# Fitting a Helical Minibinder to UreF

How does a small protein hold on to a surface that is partly oily and partly polar? On the urease accessory protein UreF, from Bacillaceae, the helices of this site mix leucines and tyrosines with hydroxyls, amides and charges. Covering their carbon can pay, but burying a polar group without a partner costs energy.

Target sequence: MKSGKDVLKILHVQLDTMKNSDVIFLKEAFYAMKNNEVEALRHLDQYYTAFKLEEELAIASTKTGRSLLTGIIPLYTGKTLEALTHLKKLKISHYPVIYGAITSILDLSLEDAVYTYLYSSLSNLVYVSSRIIPLGQVESQKVLASIRDGMLNQPFDYESLTLNDISSFTPGLQLASLKHETLFSRLCMS

Starting binder, 64 residues: MSLIEEAKEIAKKWEKDKGLSFEEVLPSAQLYVAVNAKKTSGASVKEILEKQEELEEEVEKIEE

The two are predicted to dock like this:
């Protein structure tokens, strides 16, 4: 049977995956929002849809992103509310993209945005995993504390990563791009 | 009222008023914690994550 060590191994794999995918989208959205680059945000959101090949995963990501924005808006007034309301009207919704944009508007540092995104995502994975691999509350807390400490003790250089690095670490994204072009070719022939 | 208790009350209100599950509103509550810990006390990223962990623990108690 699976132990907290097995869950922790899964979390480490997921952490490494997000460091080389979601975090890049989050960073690009954070800076795009700082620079008022609306079309860059839309491109990131569309690109993330292609990155998430499966429809159910894309729907879950957009639902989570929309829920975050809906929950945050009532907490603010003034210029912050205006910016968040404008963001909502853009219909950008994938979680890492919207998270980067929101944290930029709320004037968090990129470091705060990156680490809080990673923790929130991993804690949710532990919650979902506990329905399949039952861990007690104490074991779940130990697993999360371990991953938190690991993240803080091994800082990574997210500033050096760009969208080009995604294709190096996520062959599924390259495959989706090829399938998209092949589909257009077939449609043109039929 | 502590920051964690404020975040829990906000999550309960949204669950009630917006018809969202607690899981759906929890990211908003977590972000509220992060923003307020940073802005009111200059919390480090470590301190922010510790506060978010505390909120997760409190949320699990509510579900039980």
């Amino acid at each position: 049977m699976k132990s907290g060590k097995d869950v922790l191994k899964i979390l480490h794999v997921q952490l490494d995956t997000m460091k080389n995918s979601d975090v890049i989208f989050l960073k690009e959205a954070f800076y795009a929002m700082k620079n008022n680059e609306v079309e860059a945000l839309r491109h990131l959101d569309q690109y993330y849809t292609a990155f998430k090949l499966e429809e159910e995963l894309a729907i879950a990501s957009t639902k989570t992103g929309r829920s975050l924005l809906t929950g945050i808006i009532p907490l603010y007034t003034g210029k912050t509310l205006e910016a968040l309301t404008h963001l909502k009207k853009l219909k950008i919704s994938h979680y890492p993209v919207i998270y980067g944009a929101i944290t930029s508007i709320l004037d968090l540092s990129l470091e705060d945005a990156v680490y809080t995104y990673l923790y929130s995502s991993l804690s949710n994975l532990v919650y979902v995993s506990s329905r399949i691999i039952p861990l007690g509350q104490v074991e779940s807390q130990k697993v999360l504390a371990s991953i938190r400490d690991g993240m803080l003790n091994q800082p990574f250089d997210y500033e050096s990563l760009t969208l080009n690095d995604i294709s190096s670490f996520t062959p599924g994204l390259q495959l989706a791009s090829l399938k998209h072009e092949t589909l257009f070719s077939r449609l043109c022939m039929s | 009222m502590s920051l964690i208790e404020e975040a829990k009350e906000i999550a309960k209100k949204w669950e009630k008023d917006k018809g969202l599950s607690f899981e759906e509103v929890l990211p908003s509550a977590q972000l509220y914690v992060a923003v307020n810990a940073k802005k009111t006390s200059g919390a480090s990223v470590k301190e922010i994550l510790e506060k978010q962990e505390e909120l997760e623990e409190e949320v699990e108690k509510i579900e039980e």

Every structure and binding outcome here comes from computation, not measurement. Each candidate carries replacements in the binder and is compared with the template, the best design so far.

## Polar positions on helices 2 and 3

Is E23Y/E53M predicted to enhance affinity, reduce it, or be neutral?

Result: Neutral. Binder positions 23 and 53 give up salt bridges to target Arg131 and Arg148. Tyr23 still rests against target Tyr127, while Met53 settles among Tyr119, Gln141, Leu144 and Ala145. New packing may offset the lost charge pairs. The template stays.

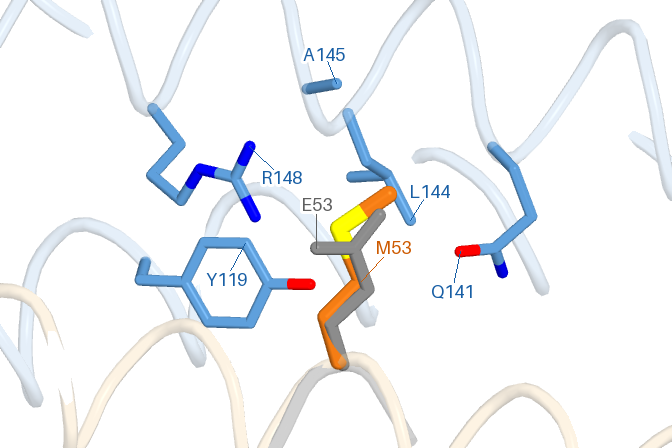
E53M near target Tyr119, Leu144 and Arg148, with the old side chain gray, the new one orange and target residues blue. In every panel, a dashed line is a polar contact in that particular model; the text goes by what most predictions agree on, which may be fewer bonds.

Would E24V/S28G be a gain or a loss for predicted binding?

Result: A loss. Binder Glu24 pairs with target Lys63, and Ser28 hydrogen-bonds to the backbone of target Leu68. Valine and glycine supply neither interaction and only graze the surface, and the pose shifts. We cannot divide the blame between them.

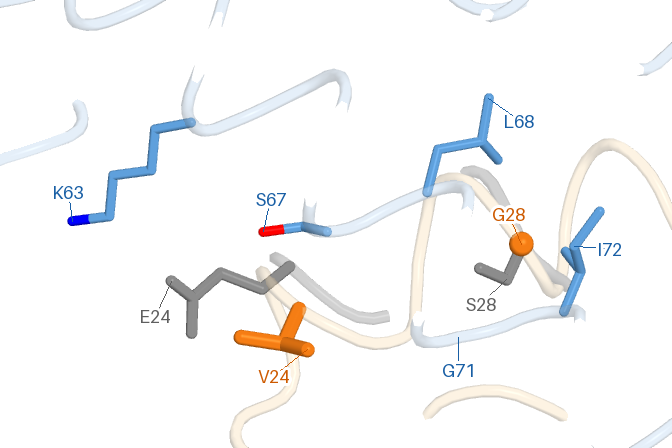
E24V/S28G near target Lys63, Ser67, Leu68 and Gly71.

## Around target Asp112 and Tyr115

Is predicted binding preserved in L49Q/E57D?

Result: No, it falls sharply. Binder Leu49 nestles among target Tyr115, Thr116, Tyr119, Arg148 and Leu152, whereas glutamine keeps only Tyr119. An amide probably suits this carbon-lined hollow poorly. The shorter Asp57 also loses hold of target Gln141, so both replacements may contribute.

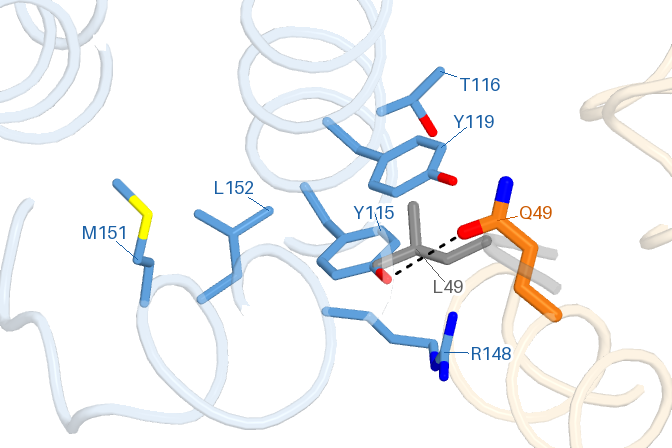
L49Q among target Tyr115, Thr116, Tyr119 and Leu152.

How should we classify V45P: affinity-enhancing, affinity-reducing or neutral in the model?

Result: Affinity-reducing. Binder Val45 leans on target Tyr115, but proline merely brushes Asp112, and nearby Leu49 loses target Thr116. Proline's ring constrains the backbone and may disturb the seating of helix 3.

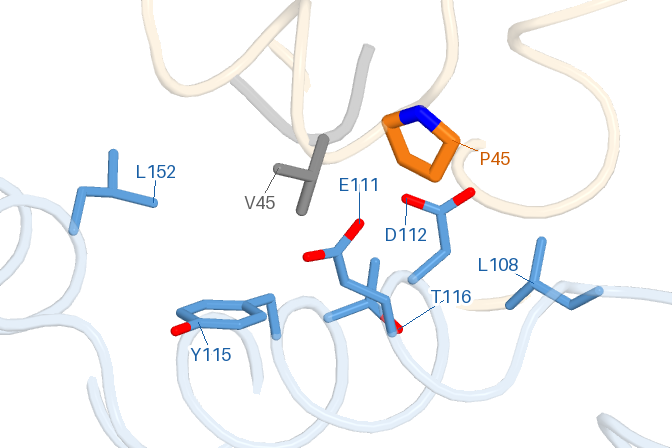
V45P near target Asp112 and Tyr115.

Should we expect a gain or a loss from K38E?

Result: A large predicted loss. Binder Lys38 lies against target Leu108 and forms a salt bridge with Asp112. Glutamate puts a negative charge beside that same aspartate, and the pose shifts. Turning attraction into repulsion is the likely cause.

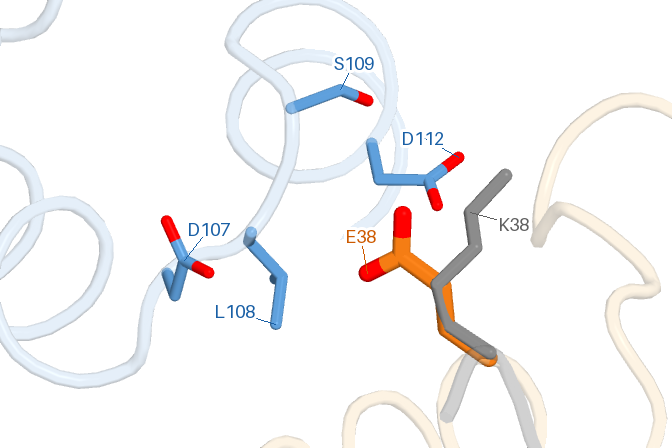
K38E near target Leu108 and Asp112.

Does V45M preserve modelled binding?

Result: Yes, essentially unchanged. Methionine keeps valine's contact with target Tyr115 and extends to Glu111, Asp112 and Leu152. The wider reach brings no clear benefit, which the contacts alone do not explain. The template keeps valine.

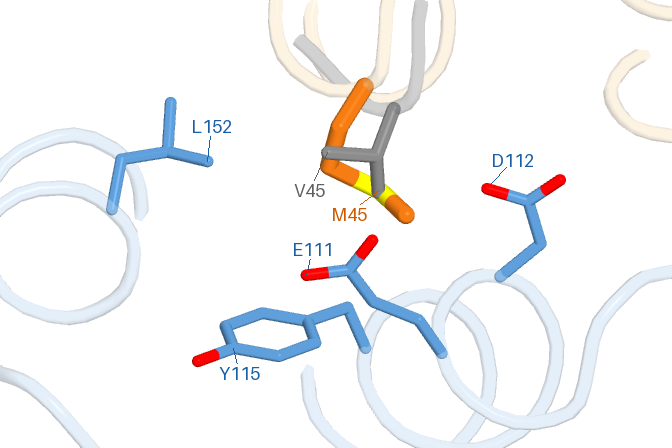
V45M near target Glu111, Asp112, Tyr115 and Leu152.

## Along target Tyr119 and Tyr127

Does E56Y raise predicted affinity, lower it, or leave it alone?

Result: It raises it. Binder Glu56 touches and hydrogen-bonds to target Ser123. Tyrosine spreads across Ser123, Tyr127 and Leu144 and hydrogen-bonds to the Tyr127 backbone. A ring tipped with a hydroxyl seems well matched to this mixed surface, even though binder Glu23 loses its salt bridge. This candidate becomes the template.

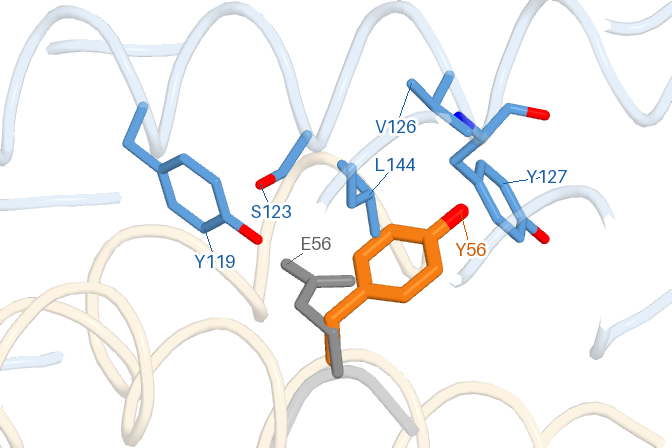
E56Y near target Ser123, Tyr127 and Leu144.

On this template, is Q52M/Y56K a computed gain or loss?

Result: A loss. Binder Met52 keeps glutamine's contacts with target Thr116 and Tyr119 and adds Ser120. Lys56 still reaches target Ser123 and Leu144 but gives up both the packing and the hydrogen bond with Tyr127. The missing ring is the likelier cause, though neither replacement is tested alone.

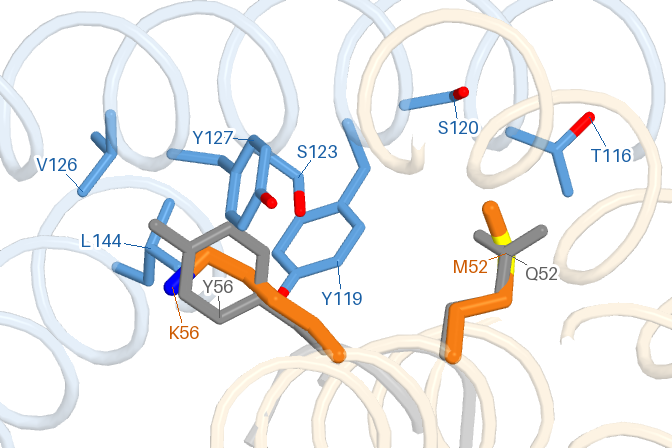
Q52M/Y56K near target Tyr119, Ser123, Tyr127 and Leu144.

Does predicted binding hold up in A34V/L49Q?

Result: No, it is greatly reduced. Binder position 34 scarcely meets the target as either alanine or valine. Gln49 again keeps only target Tyr119, letting go of Thr116, Arg148 and Leu152. Both candidates containing L49Q fare badly, which points toward the leucine without isolating it.

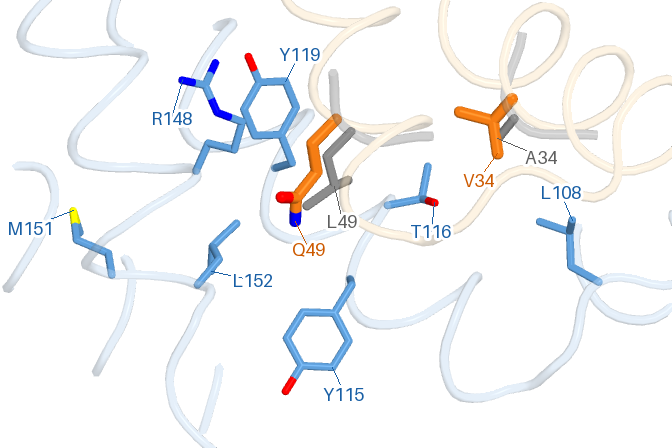
A34V/L49Q near target Leu108, Thr116, Tyr119 and Leu152.

Where does E23Y alone fall in the predictions: enhancing, reducing or neutral?

Result: Neutral. In this template, binder Glu23 lies against target Tyr127 without a salt bridge. Tyrosine contacts Asn124 and Val128 instead, apparently an even exchange. Glutamate stays.

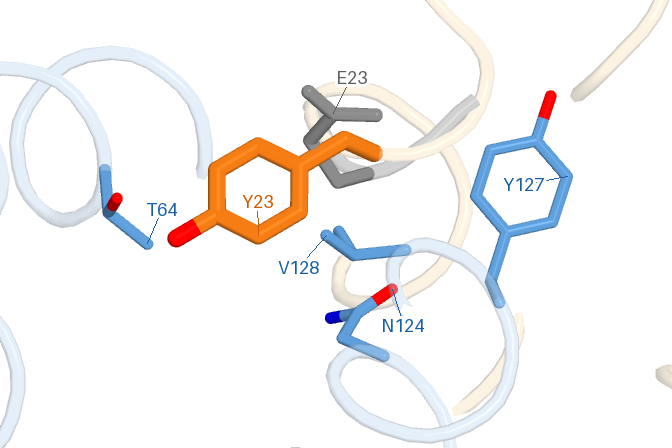
E23Y near target Asn124, Tyr127 and Val128.

Would L26F/E50D bring a modelled gain or a loss?

Result: Neither one. Binder Phe26 meets target Asn124 more fully than leucine does, while Asp50 loses glutamate's contact with target Arg148. The pose shifts, making and breaking contacts elsewhere, so the effects may cancel. The template is unchanged.

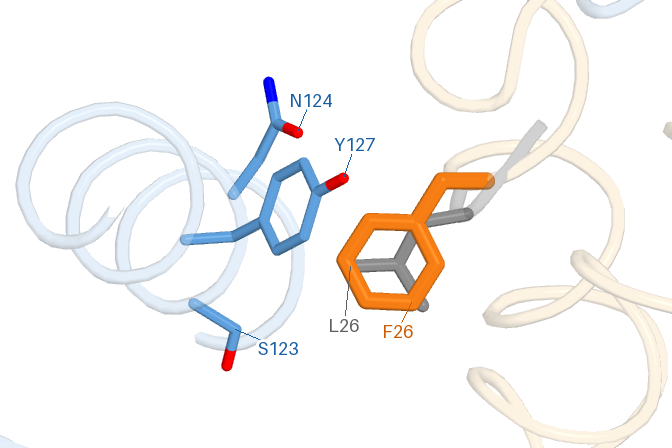
L26F near target Ser123, Asn124 and Tyr127.

## Across the site, from target Thr70 to Gln141

Is binding expected to be preserved in W14L/E53Q?

Result: Preserved and improved. Binder Gln53 keeps glutamate's packing and its hydrogen bond to target Tyr119. It exchanges the Arg148 salt bridge for a hydrogen bond and also bonds to the backbone of target Gln141 and Ala145. An amide can donate as well as accept, which plausibly helps here.

Meanwhile, binder Leu14 retains target Gly71 but loses tryptophan's contacts with Thr70 and Pro74, and binder Lys18 now reaches Thr70. The credit belongs to the pair, and both replacements enter the template.

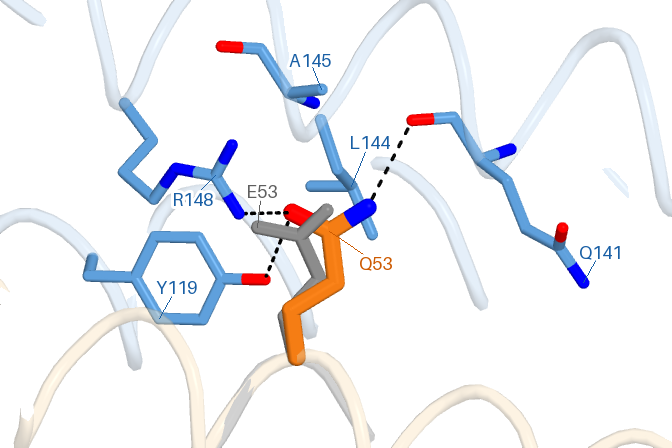
E53Q among target Tyr119, Gln141, Ala145 and Arg148.

Is E23D/V45I computed to be enhancing, reducing or neutral for affinity?

Result: Neutral. Binder Asp23 stays against target Tyr127, though the backbone hydrogen bond from position 23 to target Asn124 disappears. Ile45 keeps target Asp112 and Tyr115 but loses Glu111. These conservative replacements seem tolerated, and neither is carried forward.

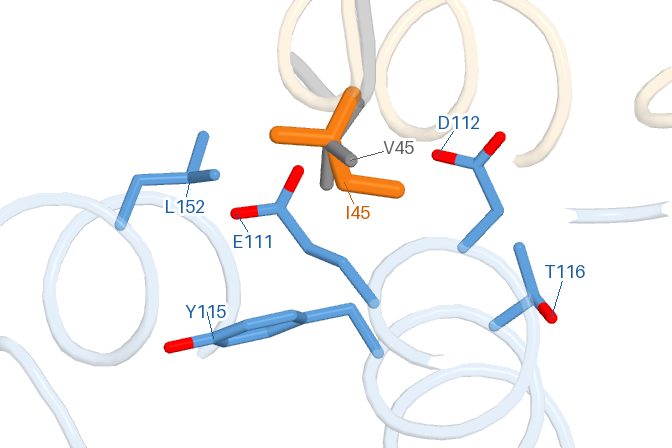
V45I near target Glu111, Asp112 and Tyr115.

What do the predictions make of L20M/E60K, a gain or a loss?

Result: A gain. In the binder's loop, Leu20 only skims target Ser67 and Thr70, while the longer methionine lies against both. Nearby binder Glu24 gains a hydrogen bond to Ser67. Lys60 abandons glutamate's contact with target Gln137 and hardly reaches Tyr127 and Ser130. The contacts favor methionine as the explanation, but the charge reversal could matter too. The template takes both.

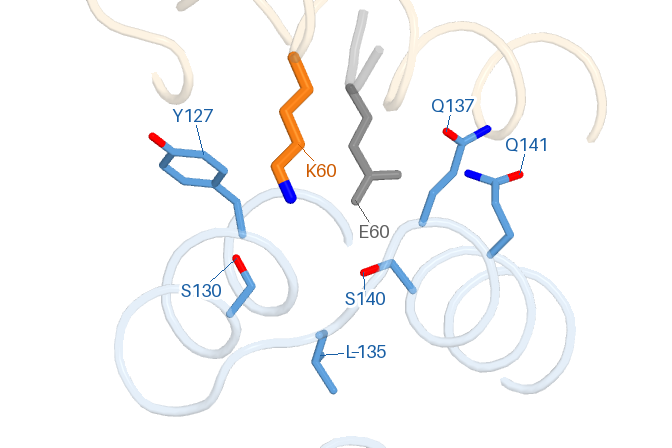
E60K near target Tyr127, Ser130 and Gln137.

Does S28G/E57R preserve predicted binding?

Result: Yes, at about the same level. Binder Gly28 loses serine's contact with target Gly71. Glu57 rests against target Gln137 and Gln141, whereas Arg57 hydrogen-bonds to Gln141 and, through its own backbone, to Gln137. Those bonds may compensate, or Ser28 may matter little in this template. Neither replacement is kept.

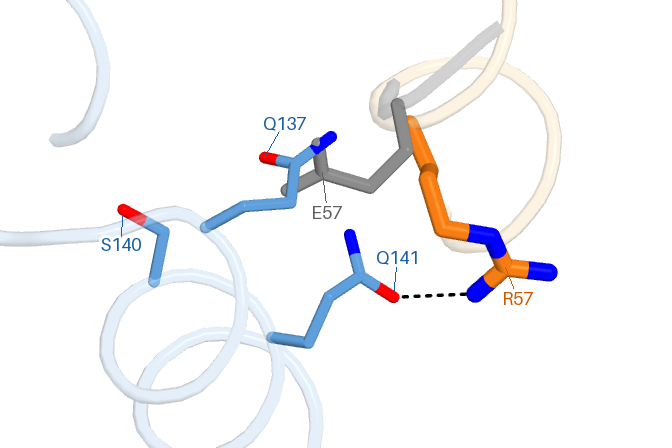
E57R near target Gln137, Ser140 and Gln141.

## The whole interface

The best design carries W14L/L20M/E53Q/E56Y/E60K. It is predicted to bind far better than the starting design, and its interface is modelled with confidence.

Final binder: MSLIEEAKEIAKKLEKDKGMSFEEVLPSAQLYVAVNAKKTSGASVKEILEKQQELYEEVKKIEE

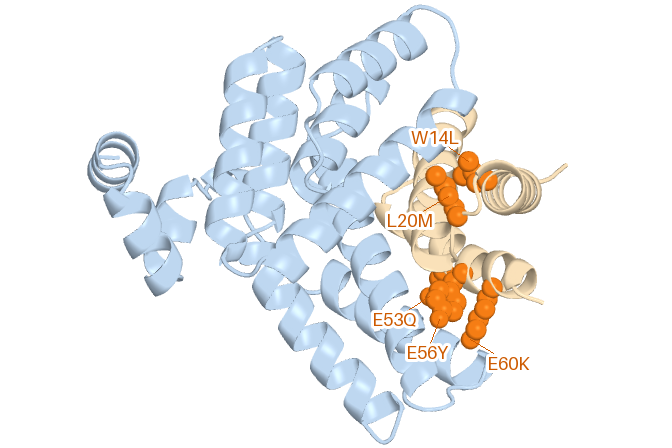
The final complex, with the target pale blue, the binder pale orange and side chains that differ from the start as orange spheres.

So what does UreF want from a binder? The clearest predictions favor a positive charge at position 38, facing target Asp112, and tyrosine at 56, covering target Ser123, Tyr127 and Leu144. Paired replacements also support hydrophobic leucine at 49, between target Tyr119 and Leu152. Glutamine at 53 and methionine at 20 look suitable, though each arrives with a partner, Leu14 and Lys60 respectively.

Binder Ile10, Leu31, Tyr32 and Val35 cover the target's leucine-rich patch in the model but are never varied. Position 45 accepts valine, methionine or isoleucine against target Tyr115, and position 23 tolerates an acid or tyrosine.

The predictions argue against an acid at 38, proline at 45 and, less directly, glutamine at 49, lysine at 56, or removing the polar groups at 24 and 28 together. Overall, they favor side chains that cover the target's carbon while offering partners to its polar groups.